The surface this binder covers is a largely helical face of a carrier domain-containing protein from Sphaerobacteraceae. Valine, leucine and methionine side chains form a hydrophobic patch there, accompanied by polar and acidic residues in the helices and adjoining loops.

Target sequence: MTVDGAVKGPIREWLMANATGGRPVSDDQPLIRDGLLTSLMVVELVMFLEQQFGVVIDDMDVSEENFASIQAIAELVDRKRA

Starting nanobody (VHH): QVQLVETGGGLVQTGGSLRLSCKASGRTGSIEAMGWFRQAPGKERDFVAKIYFSGGYTTYADSVKGRFTISRDNASNMVYLLMNNLKPEDTAVYYCAALTLGPGRNLFESIKYYWGQGTQVTVSS

Predicted complex (target, then binder):
Amino acid sequence: MTVDGAVKGPIREWLMANATGGRPVSDDQPLIRDGLLTSLMVVELVMFLEQQFGVVIDDMDVSEENFASIQAIAELVDRKRA
Amino acid sequence: QVQLVETGGGLVQTGGSLRLSCKASGRTGSIEAMGWFRQAPGKERDFVAKIYFSGGYTTYADSVKGRFTISRDNASNMVYLLMNNLKPEDTAVYYCAALTLGPGRNLFESIKYYWGQGTQVTVSS
């Protein structure tokens, strides 16, 4: 199933507020490669995802693959919600 | 590095309460969150509760919501788990964990968890 836009929207808003200064972020933009995330921002983003979606993101979930893009993060959230 | 020591475990009757404590020492300035996990015999380690040091946000496993409370003493790097209305299924070794940001060669090598030795909680019928 495709990842619901209701998951991607909040993630995009968070990134615009915290990483890009309001600039648009596409679903497949490379967040790590393009230098949009710092280690502290990843921790803050994890806290946001847990709070926003009621999921638990543990140490094995925090990886470059899972945080590479809005699409990847949304897929992680969907897996943790199931 | 970071060292974590749990105390407060023990034997308690169903419906009882315990308070677990975890003291962090070492490079404690690197800690961004602390939490509790538990492992019952023959089972995988399960998340229990976590508190983030920036902002004080807390998260709980569904199975403990409303019964357990995680809290933090900002001055001492102590984190507590108050466990009320304990049930036999809460029986486990409880581990303290700390999420840290440290040096690393890349973004994700700098994000590390440290673990305590565990403390036994046994809830009798």
């Amino acid at each position: 199933m495709t990842v619901d836009g209701a998951v991607k929207g909040p993630i995009r808003e968070w990134l615009m507020a915290n990483a890009t200064g309001g600039r648009p972020v596409s679903d497949d933009q490379p967040l790590i490669r393009d230098g949009l995330l710092t280690s502290l921002m990843v921790v803050e983003l994890v806290m946001f995802l847990e709070q926003q979606f009621g999921v638990v993101i543990d140490d094995m979930d925090v990886s470059e693959e899972n945080f590479a893009s809005i699409q990847a993060i949304a897929e992680l959230v969907d897996r943790k919600r199931a | 590095q970071v060292q974590l020591v749990e105390t407060g475990g023990g034997l308690v009757q169903t419906g009882g309460s315990l308070r677990l404590s975890c003291k962090a020492s070492g490079r404690t300035g690197s800690i961004e969150a602390m939490g509790w996990f538990r492992q019952a015999p023959g089972k995988e380690r399960d998340f229990v509760a976590k508190i983030y040091f920036s902002g004080g946000y807390t998260t709980y496993a569904d199975s403990v919501k409303g019964r357990f409370t995680i809290s933090r003493d900002n001055a001492s790097n102590m984190v507590y788990l108050l466990m009320n209305n304990l049930k036999p299924e809460d029986t486990a070794v409880y581990y303290c964990a700390a999420l840290t940001l440290g040096p690393g060669r890349n973004l994700f090598e700098s994000i590390k968890y440290y673990w305590g030795q565990g403390t036994q909680v046994t809830v009798s019928s």

Residues are numbered sequentially along each chain, without an antibody scheme, and belong to the binder unless marked as the target's. Initially, CDR2 lies against target M47, E50 and Q51, while CDR3 covers target S39 to V43 and D59 to E64. Each variant is compared with the parent sequence, the best design so far. All structures and outcomes are computed, and none has been confirmed by experiment.

F108 rests against target I32, V42 and V62 to E64, and S110 hydrogen-bonds to target S39. If F108Y/S110P were made in CDR3, would binding suffer?

Result: Yes, predicted binding suffers severely, and the parent sequence stays. No reliable binding pose emerges. A hydroxyl may fit poorly at the phenylalanine's partly hydrophobic site, or proline may distort the loop.

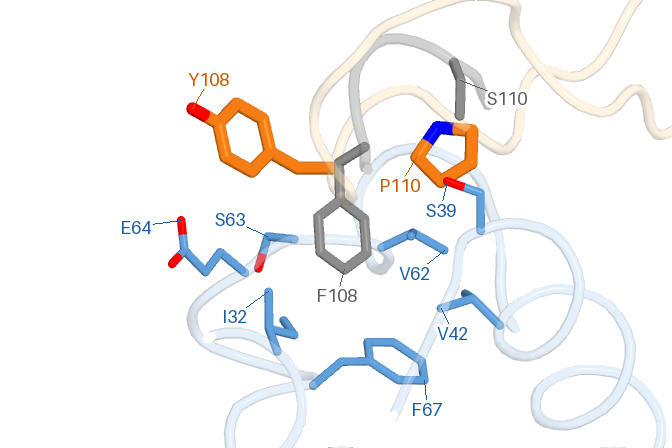
F108Y/S110P near target S39, V42 and V62, with old side chains gray, new ones orange and target residues blue. The close-ups each come from a single predicted structure, whose polar contacts are dashed; the description keeps to bonds found in a majority of the models.

In CDR2, Y52 touches target V43 and M47 and hydrogen-bonds to target E50; in CDR3, I111 meets target S39 and V42. Does Y52T/I111L weaken the interaction?

Result: Yes, the modelled interaction weakens greatly, and the variant is dropped. Its placement is uncertain, but threonine is probably too short to replace the tyrosine's contacts.

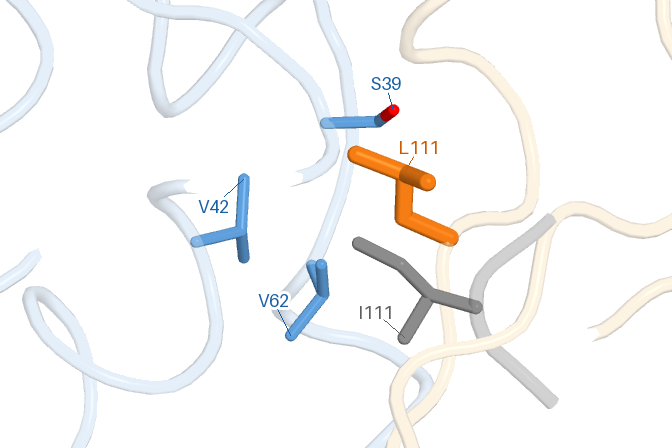
I111L beside target S39, V42 and V62.

Neither G55 in CDR2 nor G104 in CDR3 has a steady target contact. Would G55N/G104E make a stronger or weaker binder?

Result: Stronger, by prediction, and this becomes the parent sequence. N55 reaches target M47, E104 finds no steady partner, and L107 loses its backbone hydrogen bond to target S39. The added packing may explain the gain, though neither mutation is tested alone.

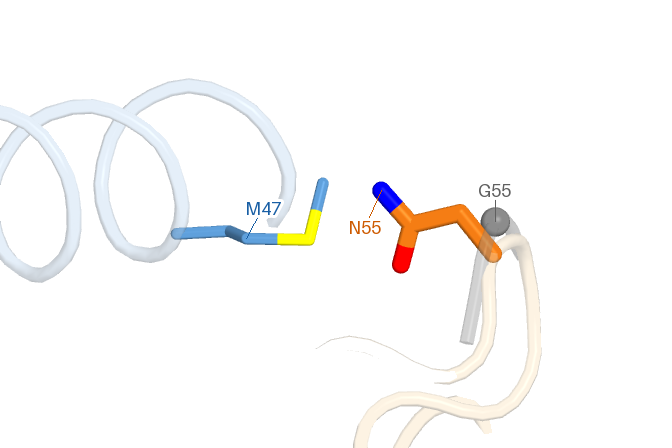
G55N beside target M47.

L107 lies along target L37, T38, S39 and V42, and F108 now touches target F67 as well as its earlier partners. How does L107P/F108G affect recognition of the target?

Result: Predicted recognition suffers, so neither mutation is kept. P107 meets target I32 and V42, while G108 only grazes target V62 to E64. New hydrogen bonds from R105 and N106 apparently cannot make up for the lost hydrophobic bulk.

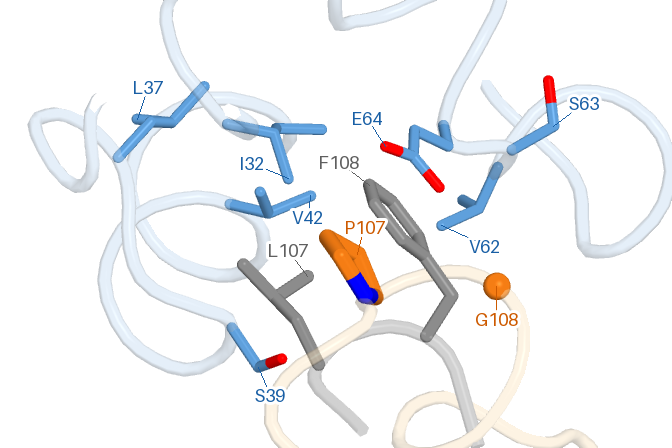
L107P/F108G near target I32, V42 and V62.

Y52 contacts target M47 and hydrogen-bonds to target E50, while Y113 in CDR3 leans on target D59. Does Y52R/Y113N damage binding?

Result: It does; predicted binding falls sharply, and the parent sequence stands. No dependable pose is found. Although arginine could pair with a glutamate, losing two aromatic rings may outweigh any charge attraction.

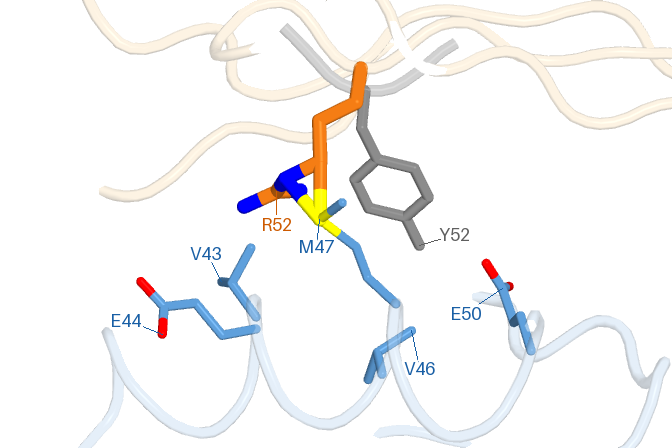
Y52R near target V43, M47 and E50.

In CDR3, L99 touches target V43, and L101 covers target S39, L40 and V43. Should we expect L99M/L101F to leave binding intact, or change it?

Result: Expect a change for the worse; the variant is set aside. M99 still reaches target V43, but F101 retains only target S39. A rigid ring may fit this helical surface less well than leucine.

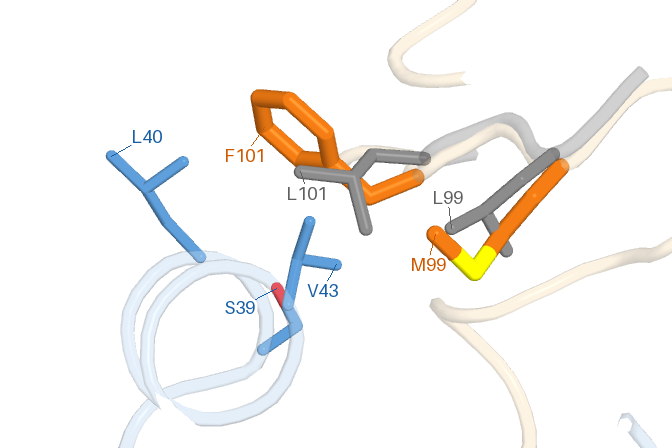
L99M/L101F beside target S39, L40 and V43.

In CDR2, K50 forms a salt bridge with target E50 and a hydrogen bond to the backbone of target I57, while Y57 lies against target M47 and Q51. If K50L/Y57H were made, would binding suffer?

Result: Yes, computed binding suffers badly, and both mutations are discarded. The binder cannot be placed with confidence. Leucine can form neither of lysine's polar bonds, a plausible cause, though histidine may contribute.

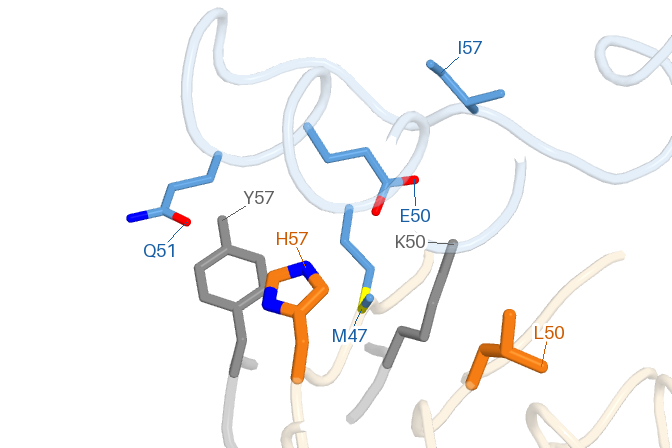
K50L/Y57H near target M47, E50, Q51 and I57.

E32 in CDR1 touches target V43, and Y57 sits on target M47 and Q51. Does E32M/Y57F weaken the interaction?

Result: No, the predicted interaction tightens, and both mutations join the parent sequence. M32 and F57 keep the same partners, so the contacts alone do not explain the gain. Replacing a charge beside a valine with a hydrophobic side chain may help.

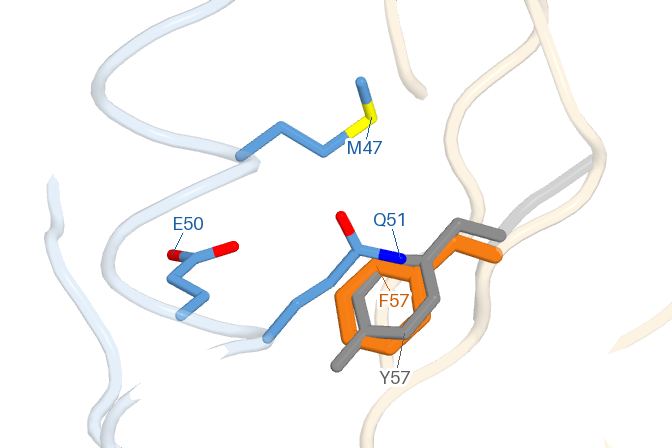
Y57F beside target M47, E50 and Q51.

F57 covers target M47 and Q51, and S110 hydrogen-bonds to target S39. Would you call the F57P/S110R variant a stronger or weaker binder?

Result: Weaker, as modelled, so it is not kept. P57 retains both partners, while R110 touches target S39 without the hydrogen bond. T58 and T59 gain hydrogen bonds to target Q51, and the L107 backbone to target S39. Proline's smaller surface or arginine's bulk may cost more than these return.

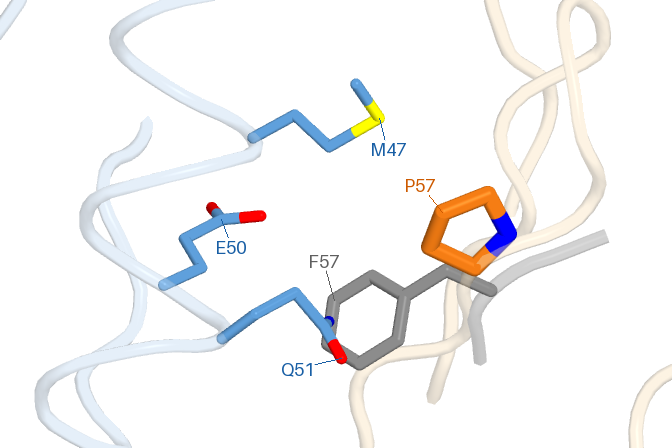
F57P beside target M47, E50 and Q51.

L101 spans target S39, L40 and V43, and Y113 rests on target D59. What does L101G/Y113G do to recognition?

Result: Predicted recognition suffers greatly, and the parent sequence remains. G101 only brushes target S39 and L40, and G113 has no steady contact. F108 loses target V42 and F67, although M32 and T59 gain contacts. Two glycines probably both strip away packing and loosen CDR3.

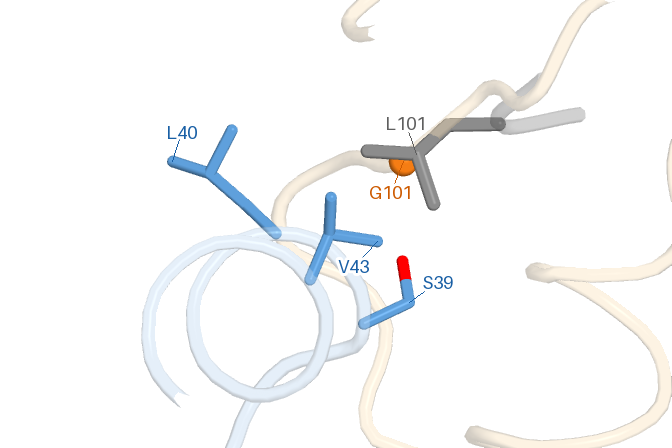
L101G beside target S39, L40 and V43.

Y52 presses against target M47 and E50, hydrogen-bonding to the latter, while E104 has no steady partner. Does Y52F/E104S damage binding?

Result: It does; computed binding suffers, and the variant is dropped. F52 keeps only target M47, and S104 also lacks a steady partner. This suggests that the tyrosine hydroxyl matters, though an indirect effect of E104S remains possible.

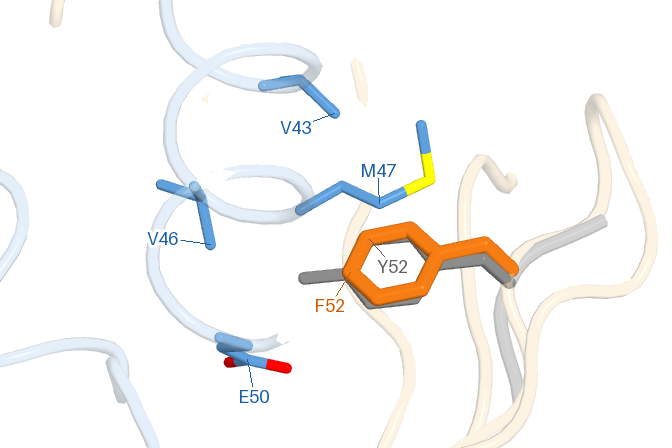
Y52F near target M47 and E50.

Y52 engages target M47 and E50, and L107 touches target L37, T38, S39 and V42. Should we expect Y52V/L107V to preserve binding, or change it?

Result: Change it, for the worse in the prediction; the parent sequence is retained. V52 loses target E50, and N55 loses target M47. V107 keeps just target T38 and S39, adding a backbone hydrogen bond to the serine. Both valines may simply be too short.

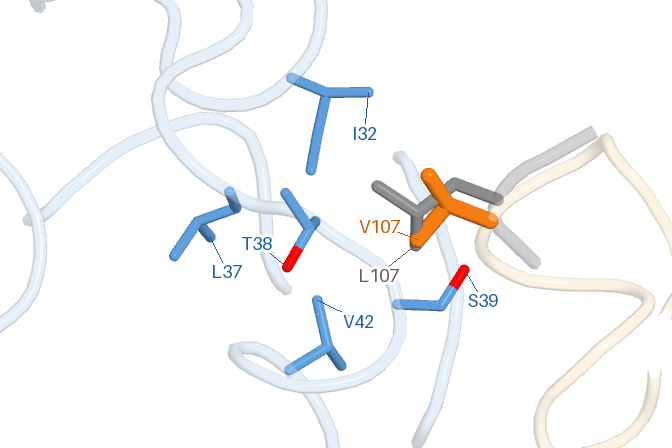
L107V near target L37, T38, S39 and V42.

Y52 has the same partners, target M47 and E50, and L99 meets target V43. If Y52H/L99V were made, would binding suffer?

Result: Yes, predicted binding suffers heavily, and neither mutation carries forward. H52 still touches target M47 and hydrogen-bonds to target E50, but no longer packs against that glutamate. V99 has no steady contact, N55 loses target M47, and I111 loses target V62. The hydrogen bond seems insufficient when the packing thins.

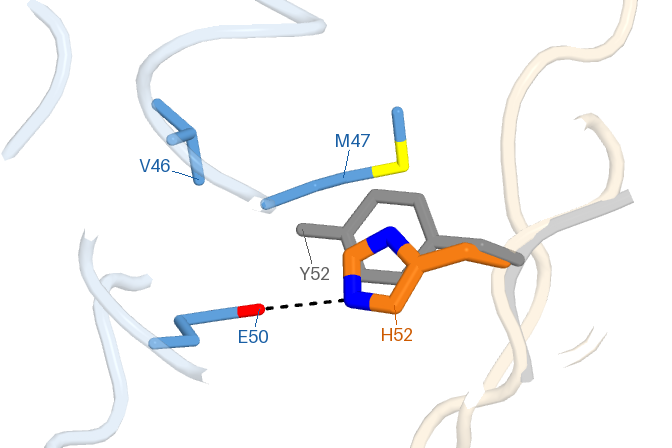
Y52H beside target V46, M47 and E50.

With Y52 on target M47 and E50, and L107 on target L37 to S39 and V42, does Y52W/L107I weaken the interaction?

Result: No, the modelled interaction tightens, giving a new parent sequence. W52 spreads over target V43, V46, M47 and E50 and preserves the hydrogen bond. I107 loses only target L37, while N55 slips from target M47, and L99 and L101 from target V43. Tryptophan's broad ring and NH donor plausibly outweigh those losses, though isoleucine may share the credit.

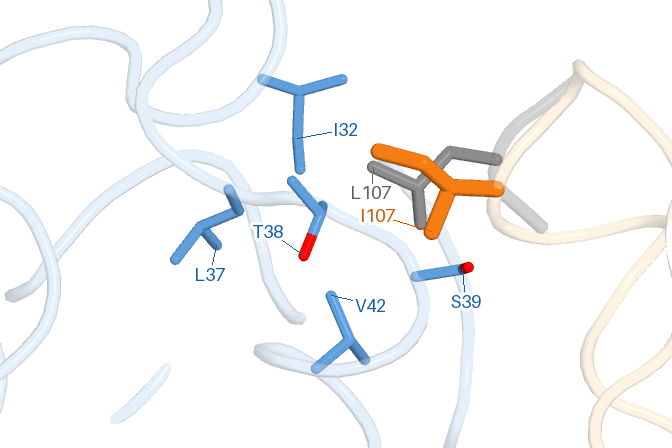
L107I near target T38, S39 and V42.

S54 in CDR2 grazes target M47, and I107 contacts target T38, S39 and V42. Would S54I/I107Y give a stronger or weaker binder?

Result: Much weaker, by prediction, and the variant is discarded. I54 still only grazes target M47. Y107 adds target I32 and L37, hydrogen-bonding to the latter's backbone, and S110 regains its bond to target S39. These added contacts do not explain the decline.

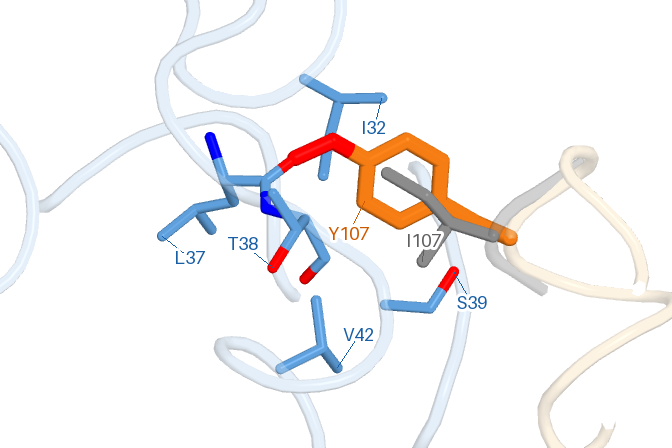
I107Y near target I32, L37, S39 and V42.

L99 now makes only slight contact with target V43, and L101 sits on target S39 and L40. What is the effect of L99I/L101R on recognition?

Result: Computed recognition deteriorates sharply, so the parent sequence holds. I99 has no steady contact, while R101 keeps both partners and hydrogen-bonds to target S39, which I111 also reaches. The contacts offer little explanation, but a charge beside target L40 may be costly.

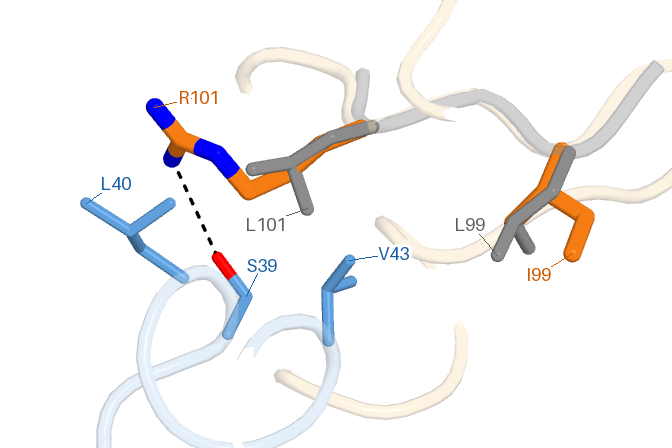
L99I/L101R beside target S39, L40 and V43.

T59 in CDR2 lightly brushes target V56, as S110 does target S39. Does T59I/S110A damage binding?

Result: It does not; predicted binding improves, and both mutations are kept. I59 settles against target E50, A110 remains in slight contact with target S39, and F108 loses target F67. Isoleucine may pack along the glutamate's carbon chain, while alanine gives up a hydroxyl that makes no bond to the target in the parent sequence.

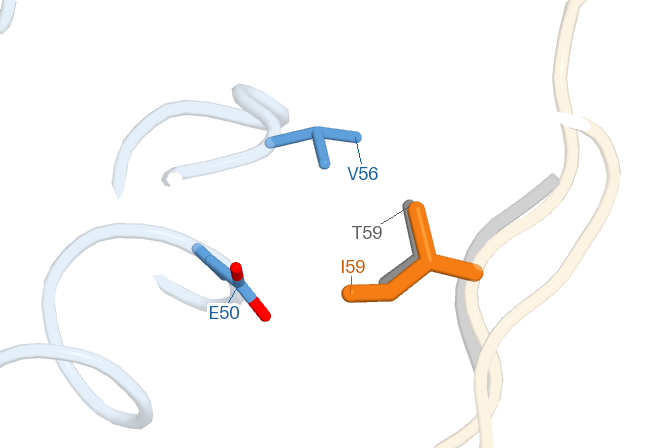
T59I near target E50 and V56.

This last variant is the best overall, carrying E32M/Y52W/G55N/Y57F/T59I/G104E/L107I/S110A. It is predicted to bind far better than the starting nanobody, and its interface is modelled with confidence.

Final sequence: QVQLVETGGGLVQTGGSLRLSCKASGRTGSIMAMGWFRQAPGKERDFVAKIWFSNGFTIYADSVKGRFTISRDNASNMVYLLMNNLKPEDTAVYYCAALTLGPERNIFEAIKYYWGQGTQVTVSS

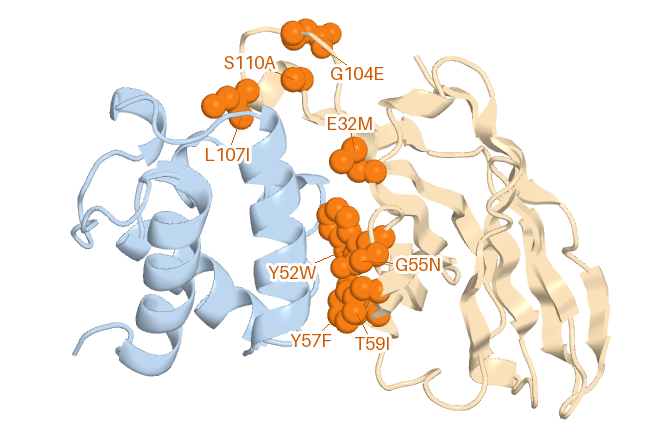
The final complex, with the target pale blue, the binder pale orange and side chains that differ from the start as orange spheres.

The predictions favor broad hydrophobic coverage of the target helix, with polar bonds concentrated on target E50. Because mutations come in pairs, preferences at single positions are inferences. In CDR2, the favored arrangement has K50 for the salt bridge and, at 52, a large aromatic ring that also donates a hydrogen bond, with tryptophan faring best. Nonpolar F57 and I59 add packing around target E50 and Q51, while M32 in CDR1 covers target V43 and framework F47 meets target V56.

In CDR3, the predictions favor leucine at 99 and 101, isoleucine or leucine at 107, and a small residue at 110. F108, I111 and Y113 are retained, extending the interface from target I32 and V42 to the stretch between target D58 and E64.

They disfavor shrinking these packing residues, removing the charge at 50, and placing arginine at 52, 101 or 110. Variants with proline at 57, 107 or 110, phenylalanine at 101, or tyrosine at 107 or 108 also fare poorly. Extra hydrogen bonds alone are no guide to predicted affinity here; side chains whose size and polarity suit the surface appear to matter more.